The target is a barstar family protein from Brevundimonas sp.

Target sequence: MPLRLEIESGKIDGLEDVHDLVAELPGLPIWFGRNLDALSELAYFVKEPLDIVLINSSALERRLGRRDYKALMSTLEDIRDSPNDDPNWQPVTLTLTPLRR

Starting antibody Fv, with VH and VL each numbered sequentially: VH: DVQLQESGPSLVKPSQTLSLTCSVTGDSLRVRFLSWIRKFPGNRLEYMGYVNKRGTTNYNPSLKSRISITRDTSKNQYYLDLNSVTTEDTATYYCANRPLVYWGQGTLVTVSA VL: DIVLTQSPATLSVTPGNSVSLSCRASQSIIWFLHWYQQKSHESPRLLIKFADDAVSGIPSRFSGSGSGTDFTLSINSVETEDFGMYFCQQFAGRIPTFGGGTKLEIK

In silico complex, binder last:
């Protein structure tokens, strides 16, 4: 069963909250970093496929501020758009729900 | 795809600094951490360290006083400097991404007088 | 450092026979272990990730097993292209380490 990283914009007040969610994923090495560079490599360090879901993603910029929002979204889009990092690894899926709930 | 290629001199004299370059091509935005690994005669592999996107390093303690790993973001190049080499540093040097999934072809460096 | 001990150091086999290669860790690494193949003049090639998960495109005759401290790479019906070096590598610690390798050679 895929692992699920669910980022609910209403519960996010900064990148540290995103890193808290990542740290809760089962099966990560204890040394895994709390930063966007580490996040971009997440699929290489979990044993199972990974689904990343952003809920109410249109509100995320307000919650994070412009700079952090751009950095996070750039990282997630890189993950989504990098099927060729290793063609033998399952791609990370990214789902956005842009409307408020 | 991501491709990694090591380059540098194949012969270095004792007490000098061994300097190598790793060039990253293809989908280079996916290489956020770059590692250096070496293979000694007799097939022993040693992880040397990495540098991340922001220039932060993590070095094998066995090399800490002699090693420097840096990057040039404008060129998608990463550099290994190993100071004060001896013949014991003769090895094939590889660059790789941090999870050690993509490896360069390797370059043999011989340290000899 | 986490020490990985591979045995045997050399394994001579007639093509068609099956072999098992051992990797033992000095402390538990759960399943944070990869197996690599390295043929002469080539870079290491990832065969098995997370102890038992074969990389896509690797021949089905390769399999991995184990967890904790004892790990095995199995090759059923060895083929001539399989000869070369095999390394285990751990990523449980902050600094990765490699086993000393097993050389698989023709008998």
């Amino acid at each position: 069963m895929p692992l699920r990283l669910e980022i609910e914009s209403g519960k996010i007040d900064g990148l540290e909250d995103v890193h808290d969610l990542v740290a809760e994923l089962p099966g990560l090495p204890i040394w895994f970093g709390r930063n966007l560079d580490a996040l971009s490599e997440l699929a290489y360090f979990v044993k199972e496929p990974l689904d990343i879901v952003l809920i109410n993603s249109s509100a995320l910029e307000r919650r994070l501020g412009r700079r952090d929002y751009k950095a996070l979204m750039s990282t997630l889009e890189d993950i989504r758009d990098s099927p060729n990092d290793d063609p033998n690894w399952q791609p990370v899926t990214l789902t956005l729900t842009p409307l408020r709930r | 795809d991501v491709q990694l290629q090591e380059s540098g001199p194949s012969l270095v004299k004792p007490s000098q600094t061994l300097s190598l370059t790793c060039s990253v091509t293809g989908d280079s935005l996916r290489v956020r951490f770059l590692s250096w690994i070496r293979k000694f005669p007799g097939n022993r592999l040693e992880y040397m360290g990495y540098v991340n996107k922001r220039g932060t390093t993590n070095y094998n303690p066995s090399l800490k006083s002699r090693i420097s790993i840096t990057r040039d973001t404008s060129k998608n190049q990463y550099y290994l400097d190993l100071n004060s080499v001896t013949t014991e540093d003769t090895a094939t040097y590889y660059c790789a991404n941090r999870p050690l999934v993509y490896w360069g072809q390797g370059t043999l460096v011989t340290v000899s007088a | 450092d986490i020490v990985l001990t591979q045995s045997p150091a050399t394994l001579s086999v007639t093509p068609g026979n099956s072999v098992s290669l051992s990797c033992r860790a000095s402390q538990s690494i759960i399943w944070f272990l990869h197996w690599y193949q390295q043929k002469s003049h080539e870079s290491p090639r990832l065969l098995i990730k997370f102890a038992d998960d074969a990389v896509s495109g690797i021949p089905s005759r390769f399999s991995g097993s184990g967890s904790g401290t004892d790990f095995t790479l199995s090759i059923n019906s060895v083929e001539t292209e399989d000869f070369g070096m095999y390394f285990c590598q751990q990523f449980a610690g902050r600094i990765p380490t490699f086993g000393g390798g097993t050389k698989l050679e023709i008998k």

Nothing here has been assayed: all structures and effects on binding are a model's predictions.

## Round 1: VH 52, VL 32

What does VH Asn52Ser/VL Phe32Tyr do to the starting design? The pair is predicted to be advantageous and becomes the incumbent. In CDR-L1, Phe32 lies against the target's Gly27, Leu28 and Pro29. Tyr32 lets go of Leu28 but adds a hydrogen bond to the Gly27 backbone, plausibly a good use for a hydroxyl beside an exposed loop. VH Ser52 gives up a faint contact with target Asp37. Neither swap can claim the gain alone.

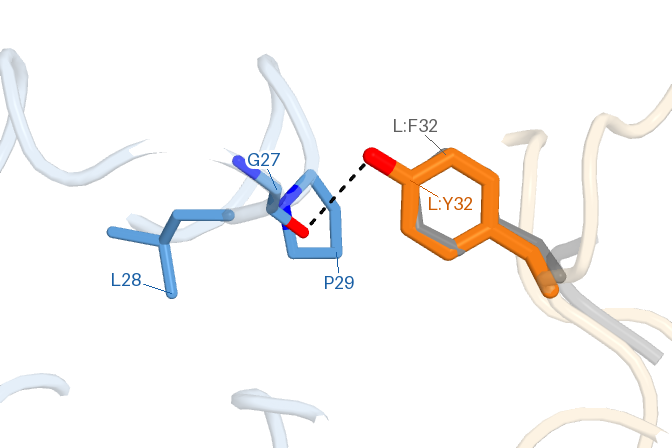
VL Phe32Tyr beside target Gly27, Leu28 and Pro29, with the old side chain gray, the new one orange and the target blue. In every panel, a dashed line is a polar contact in that particular model; some don't hold up in repeat predictions, and the text doesn't count them.

## Round 2: VH 54, VL 49

How does VH Arg54Lys/VL Lys49Tyr fare? It is far inferior by the score. The model cannot place this variant reliably, so only the old contacts can guide us. VH Arg54 just grazes target Asp37, while the framework residue VL Lys49 lies along target Trp89 and hydrogen-bonds to the Asn88 backbone. A rigid ring may fit there less well than a flexible lysine.

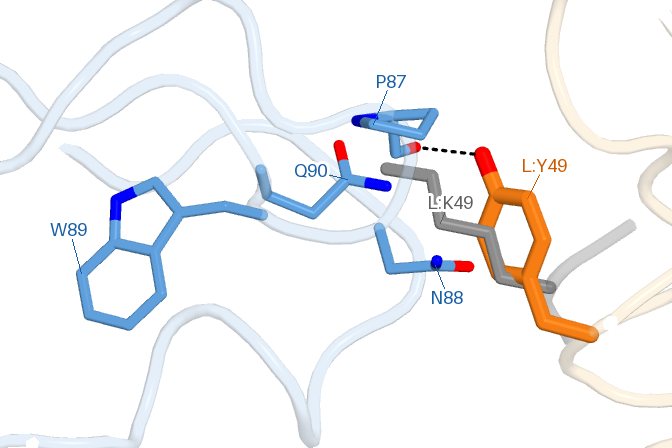
VL Lys49Tyr with target Pro87, Asn88, Trp89 and Gln90.

## Round 3: VH 30, VL 91

What follows from VH Arg30Tyr/VL Phe91Ser? The change is predicted to be severely damaging. In CDR-H1, Tyr30 replaces a salt bridge to target Asp85 with a hydrogen bond and touches Pro83 and Asp86. In CDR-L3, Ser91 only brushes target Trp31, where phenylalanine covered Pro29, Trp31 and Phe45. Lost hydrophobic cover and lost charge pairing could both contribute.

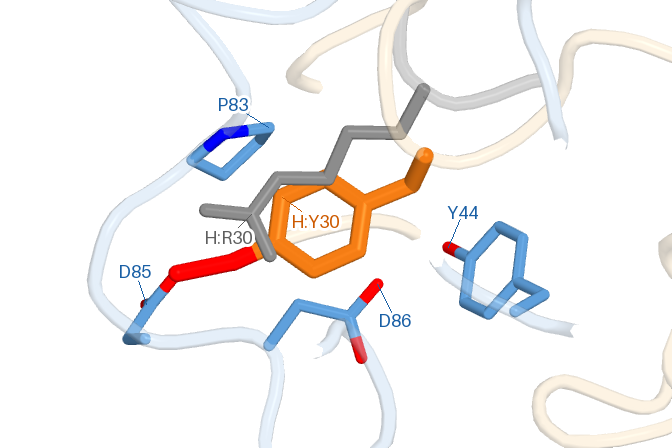
VH Arg30Tyr with target Tyr44, Pro83, Asp85 and Asp86, the old binder overlaid on the new pose.

## Round 4: VH 99, VL 56

And if we try VH Pro99Lys/VL Ser56Gly? The result is far inferior by the score, with no dependable structure. Pro99 of CDR-H3 sits against the target's helical Glu41, Tyr44 and Phe45, and VL Ser56 touches target Pro87. Proline's compact ring probably suits this largely aromatic surface, and both swaps may loosen their loops.

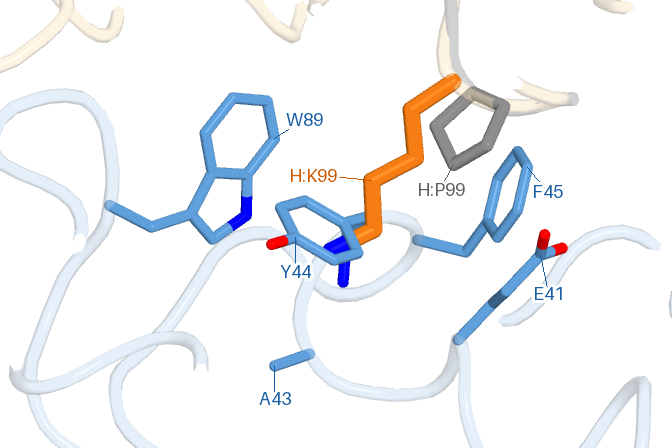
VH Pro99Lys with target Glu41, Ala43, Tyr44, Phe45 and Trp89, the variant overlaid on the earlier design's pose.

## Round 5: VH 53, 54, 98

Where does VH Lys53Tyr/Arg54Asp/Arg98Asn lead? It is predicted to be heavily damaging, and the binding geometry becomes uncertain. VH Arg98 had formed a salt bridge with target Glu41, touched Trp31 and hydrogen-bonded to the target's Phe32 backbone. The other replaced residues lay near target Asp37. Removing positive charges and adding a negative one probably clashes with this acidic helix.

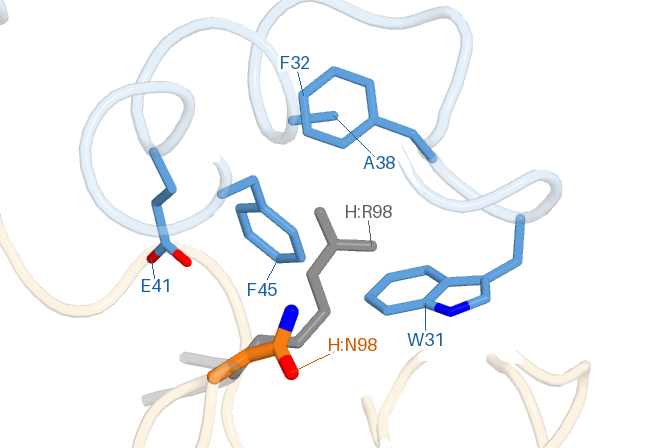
VH Arg98Asn with target Trp31, Phe32, Ala38, Glu41 and Phe45.

## Round 6: VH 27, 33, VL 94

What about VH Asp27Glu/Phe33Arg with VL Arg94Ala? The set is predicted to be tolerated, and the incumbent stays. VH Arg33 keeps phenylalanine's contacts with target Asp37, Ala38 and Glu41. It gains a salt bridge to Glu41 just as VH Arg98 loses its own, perhaps an even trade. VH Glu27 approaches the like-charged target Asp85, and VL Ala94 still reaches target Trp31.

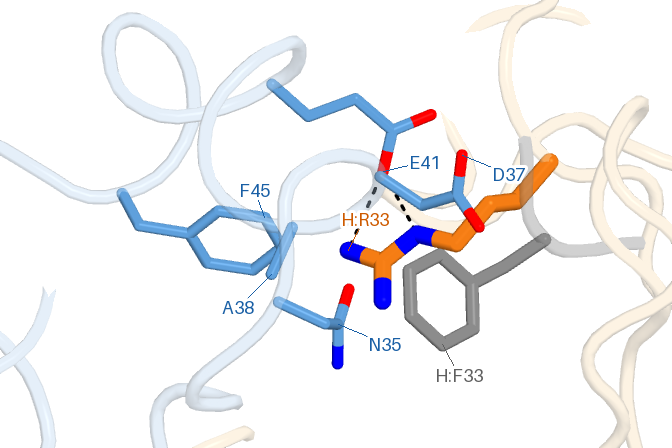
VH Phe33Arg with target Asn35, Asp37, Ala38, Glu41 and Phe45.

## Round 7: VH 53, VL 49, 50

How does the model judge VH Lys53Thr with VL Lys49Ile/Phe50Met? By the score it is greatly inferior, and no trustworthy complex emerges. Phe50 of CDR-L2 had spanned target Phe45, Val46 and Lys47, a surface that may favor a flat ring. But isoleucine also cannot make VL Lys49's side-chain hydrogen bonds, and VH loses a positive charge near target Asp37, so the blame is unresolved.

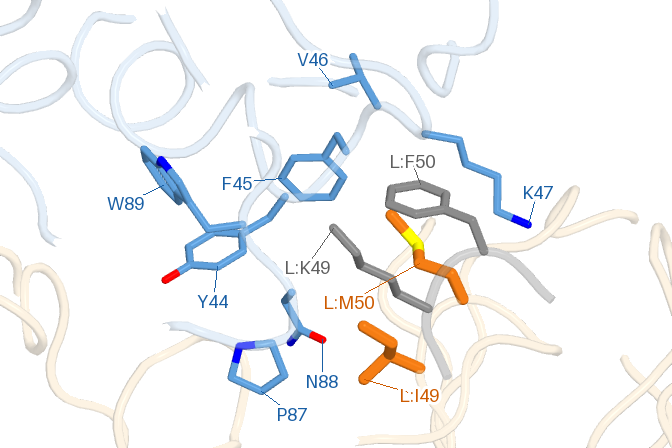
VL Phe50Met and Lys49Ile with target Tyr44 to Lys47 and Pro87 to Trp89.

## Round 8: VH 99, VL 92

What happens with VH Pro99Leu/VL Ala92Gly? The pair is inferior by the score. VH Leu99 retains target Tyr44 and Phe45 and trades Glu41 for Trp89, while VL Gly92 preserves the backbone hydrogen bond to target Trp31. Farther off, VH Arg32 loses its salt bridges to target Asp37 and Asp78. Hydrophobic contact alone may not replace proline's shape and stiffness.

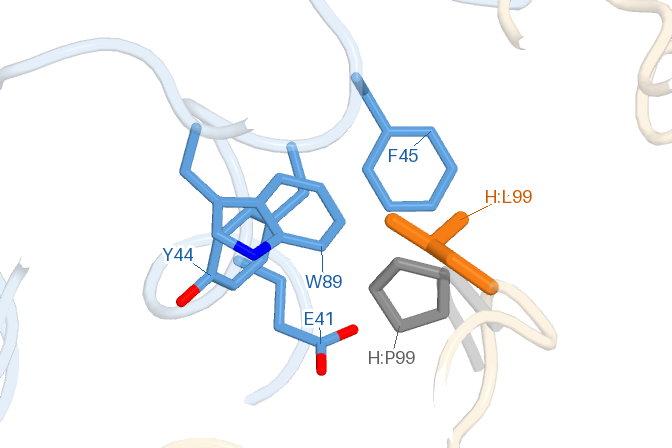
VH Pro99Leu with target Glu41, Tyr44, Phe45 and Trp89.

## Round 9: VH 33, VL 53, 94

What do we get from VH Phe33Tyr with VL Asp53Gln/Arg94Leu? This set is superior by the score and takes over as incumbent. VH Tyr33 keeps the ring's contacts and adds hydrogen bonds to target Asn35 and the Ala38 backbone. VL Gln53 hydrogen-bonds to target Gln90 and the Lys47 backbone, residues that the shorter aspartate scarcely reached. VL Leu94 stays against target Trp31. The added polar contacts are a likely explanation, though no swap is isolated.

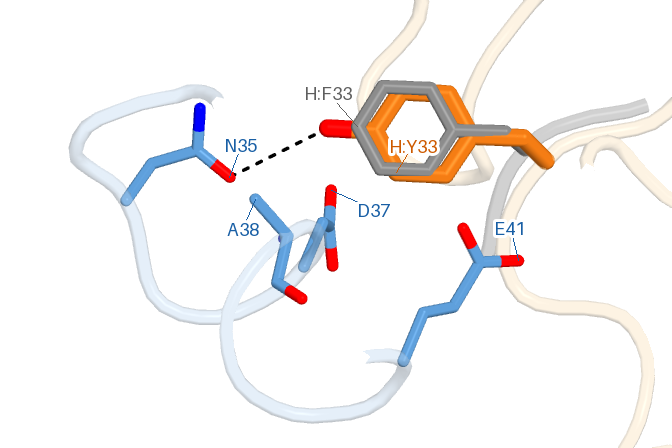
VH Phe33Tyr with target Asn35, Asp37, Ala38 and Glu41.

## Round 10: VH 32, VL 52

Does VH Arg32His/VL Asp52Glu shift the balance? It is predicted to be tolerated, leaving the incumbent in place. VH His32 still rests on target Ser40 and Glu41 but lacks the salt bridge to Asp78. VL Glu52 loses a marginal contact with target Lys47. The Asp78 bridge appears dispensable, so its loss alone is unlikely to explain round 8.

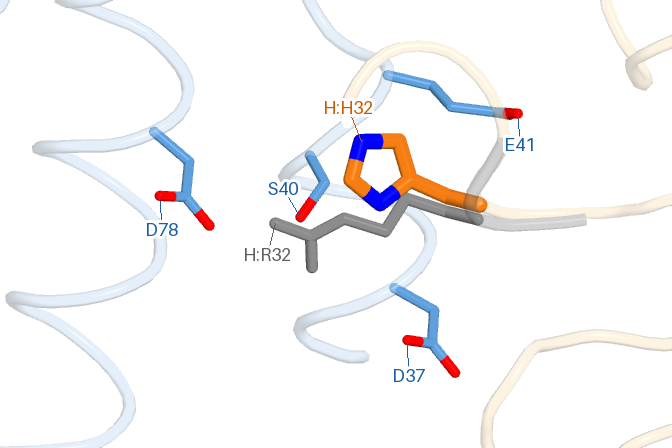
VH Arg32His with target Asp37, Ser40, Glu41 and Asp78.

## Round 11: VH 30, VL 31, 91

What comes of VH Arg30Trp with VL Trp31Tyr/Phe91Trp? The combination is predicted to be strongly damaging. VH Trp30 touches target Pro83 and Asp86 but cannot form arginine's salt bridge to the latter. VL Tyr31 keeps target Lys47 and loses Gly27. VL Trp91 holds target Trp31 yet loses Pro29 and Phe45, as serine did. Phenylalanine may be the best fit, although both replacements came with a swap at VH 30.

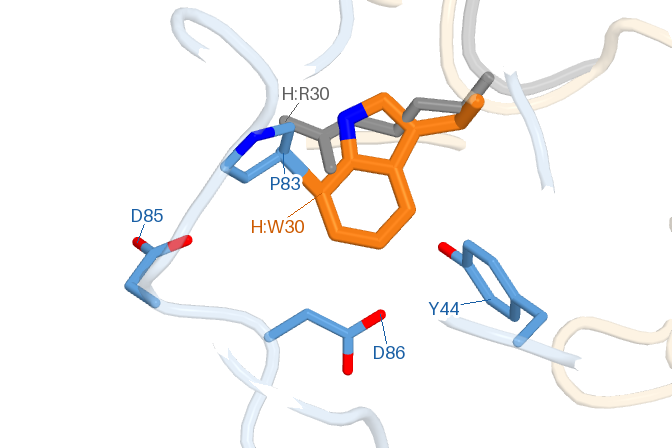
VH Arg30Trp with target Tyr44, Pro83, Asp85 and Asp86.

## Round 12: VL 31, 32

How much does VL Trp31Glu/Tyr32Met change? By the score it is about level, and is not carried forward. VL Glu31 exchanges ring contacts with target Gly27 and Lys47 for a salt bridge to Lys47. VL Met32 keeps target Pro29 but drops the hydrogen bond to Gly27. The new charge pair may offset the losses, or this loop may simply be permissive.

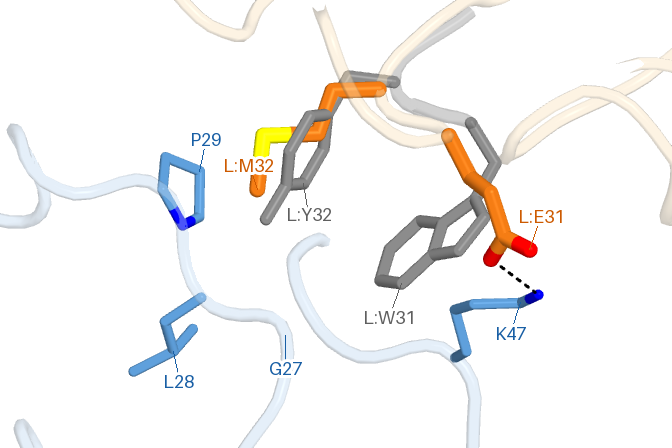
VL Tyr32Met and Trp31Glu with target Gly27, Leu28, Pro29 and Lys47.

## Round 13: VH 30, 97, VL 50

Where does VH Arg30Trp/Asn97His with VL Phe50Ala land? It is far inferior by the score, and its placement on the target is unreliable. VH again gives up the bridge to target Asp86, and the replaced Asn97 had only skimmed target Tyr44. VL Ala50 is presumably too small to cover target Phe45, Val46 and Lys47. Any of these swaps could be responsible.

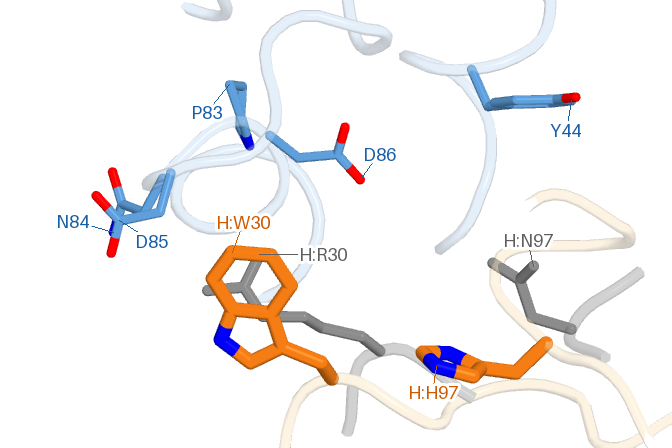
VH Arg30Trp and Asn97His with target Tyr44 and Pro83 to Asp86.

## Round 14: VH 56, VL 55

What is the effect of VH Thr56Asp/VL Val55Leu? It is predicted to be advantageous, giving a new incumbent. VH 56 has no lasting target contact before or after, and VL 55 moves from touching target Pro87 to grazing Asn88. Elsewhere, VH Arg32 regains a salt bridge to target Asp37 while VH Arg30 loses its bridge to Asp86. The contacts do not clearly explain the gain.

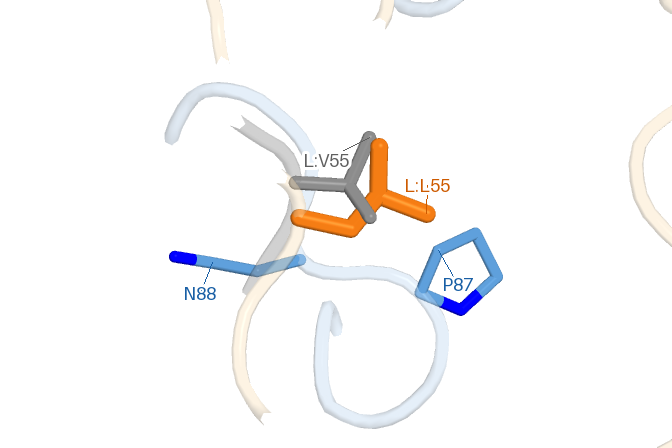
VL Val55Leu with target Pro87 and Asn88.

## Round 15: VH 32, VL 32

How does VH Arg32Lys/VL Tyr32Leu compare? The pair is predicted to be tolerated, without displacing the incumbent. VH Lys32 stays against target Asp37 and Ser40 but loses the salt bridges to Asp37 and Asp78 and a hydrogen bond to Thr75. VL Leu32 touches target Gly27 without hydrogen-bonding to it. VH Arg30 regains target Asp86, perhaps compensating, and both swapped positions again look forgiving.

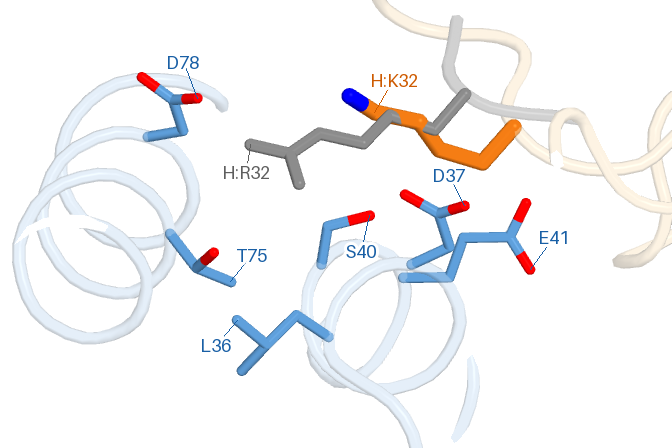
VH Arg32Lys with target Leu36, Asp37, Ser40, Glu41, Thr75 and Asp78.

## The design and its target

The best design comes from round 14 and carries VH Phe33Tyr/Asn52Ser/Thr56Asp and VL Phe32Tyr/Asp53Gln/Val55Leu/Arg94Leu. It is far superior to the start by the score, though its predicted interface is only moderately certain.

Final sequence: VH: DVQLQESGPSLVKPSQTLSLTCSVTGDSLRVRYLSWIRKFPGNRLEYMGYVSKRGDTNYNPSLKSRISITRDTSKNQYYLDLNSVTTEDTATYYCANRPLVYWGQGTLVTVSA VL: DIVLTQSPATLSVTPGNSVSLSCRASQSIIWYLHWYQQKSHESPRLLIKFADQALSGIPSRFSGSGSGTDFTLSINSVETEDFGMYFCQQFAGLIPTFGGGTKLEIK

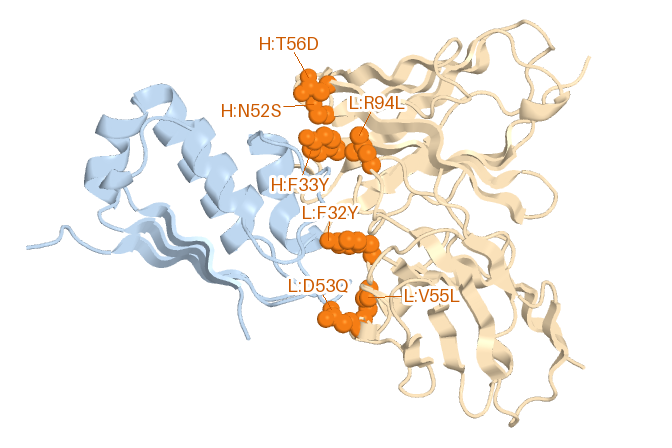
The final complex, with the target pale blue, the binder pale orange and side chains that differ from the start as orange spheres.

So what does this target want? The predictions favor close-fitting rings over its Pro29, Tyr44 and Phe45: VH Pro99, VL Phe50 and VL Phe91. Around these they favor positive side chains, with VH Arg54 and Arg98 facing target Asp37 and Glu41, VH Arg30 near the acidic Asp85 loop, and VL Lys49 along target Trp89. They also favor hydrogen-bonding side chains that keep or extend existing contact, such as VH Tyr33, VL Tyr32 and VL Gln53.

VH 32 and VL 31, 32 and 94 appear to accept varied chemistry. Since every swap was tried in company, the warnings are inferences: avoid replacing VH Pro99, resizing VL Phe50 or Phe91, putting aromatics at VH 30, removing VL Lys49, or stripping positive charge wholesale from the face that meets the acidic helix.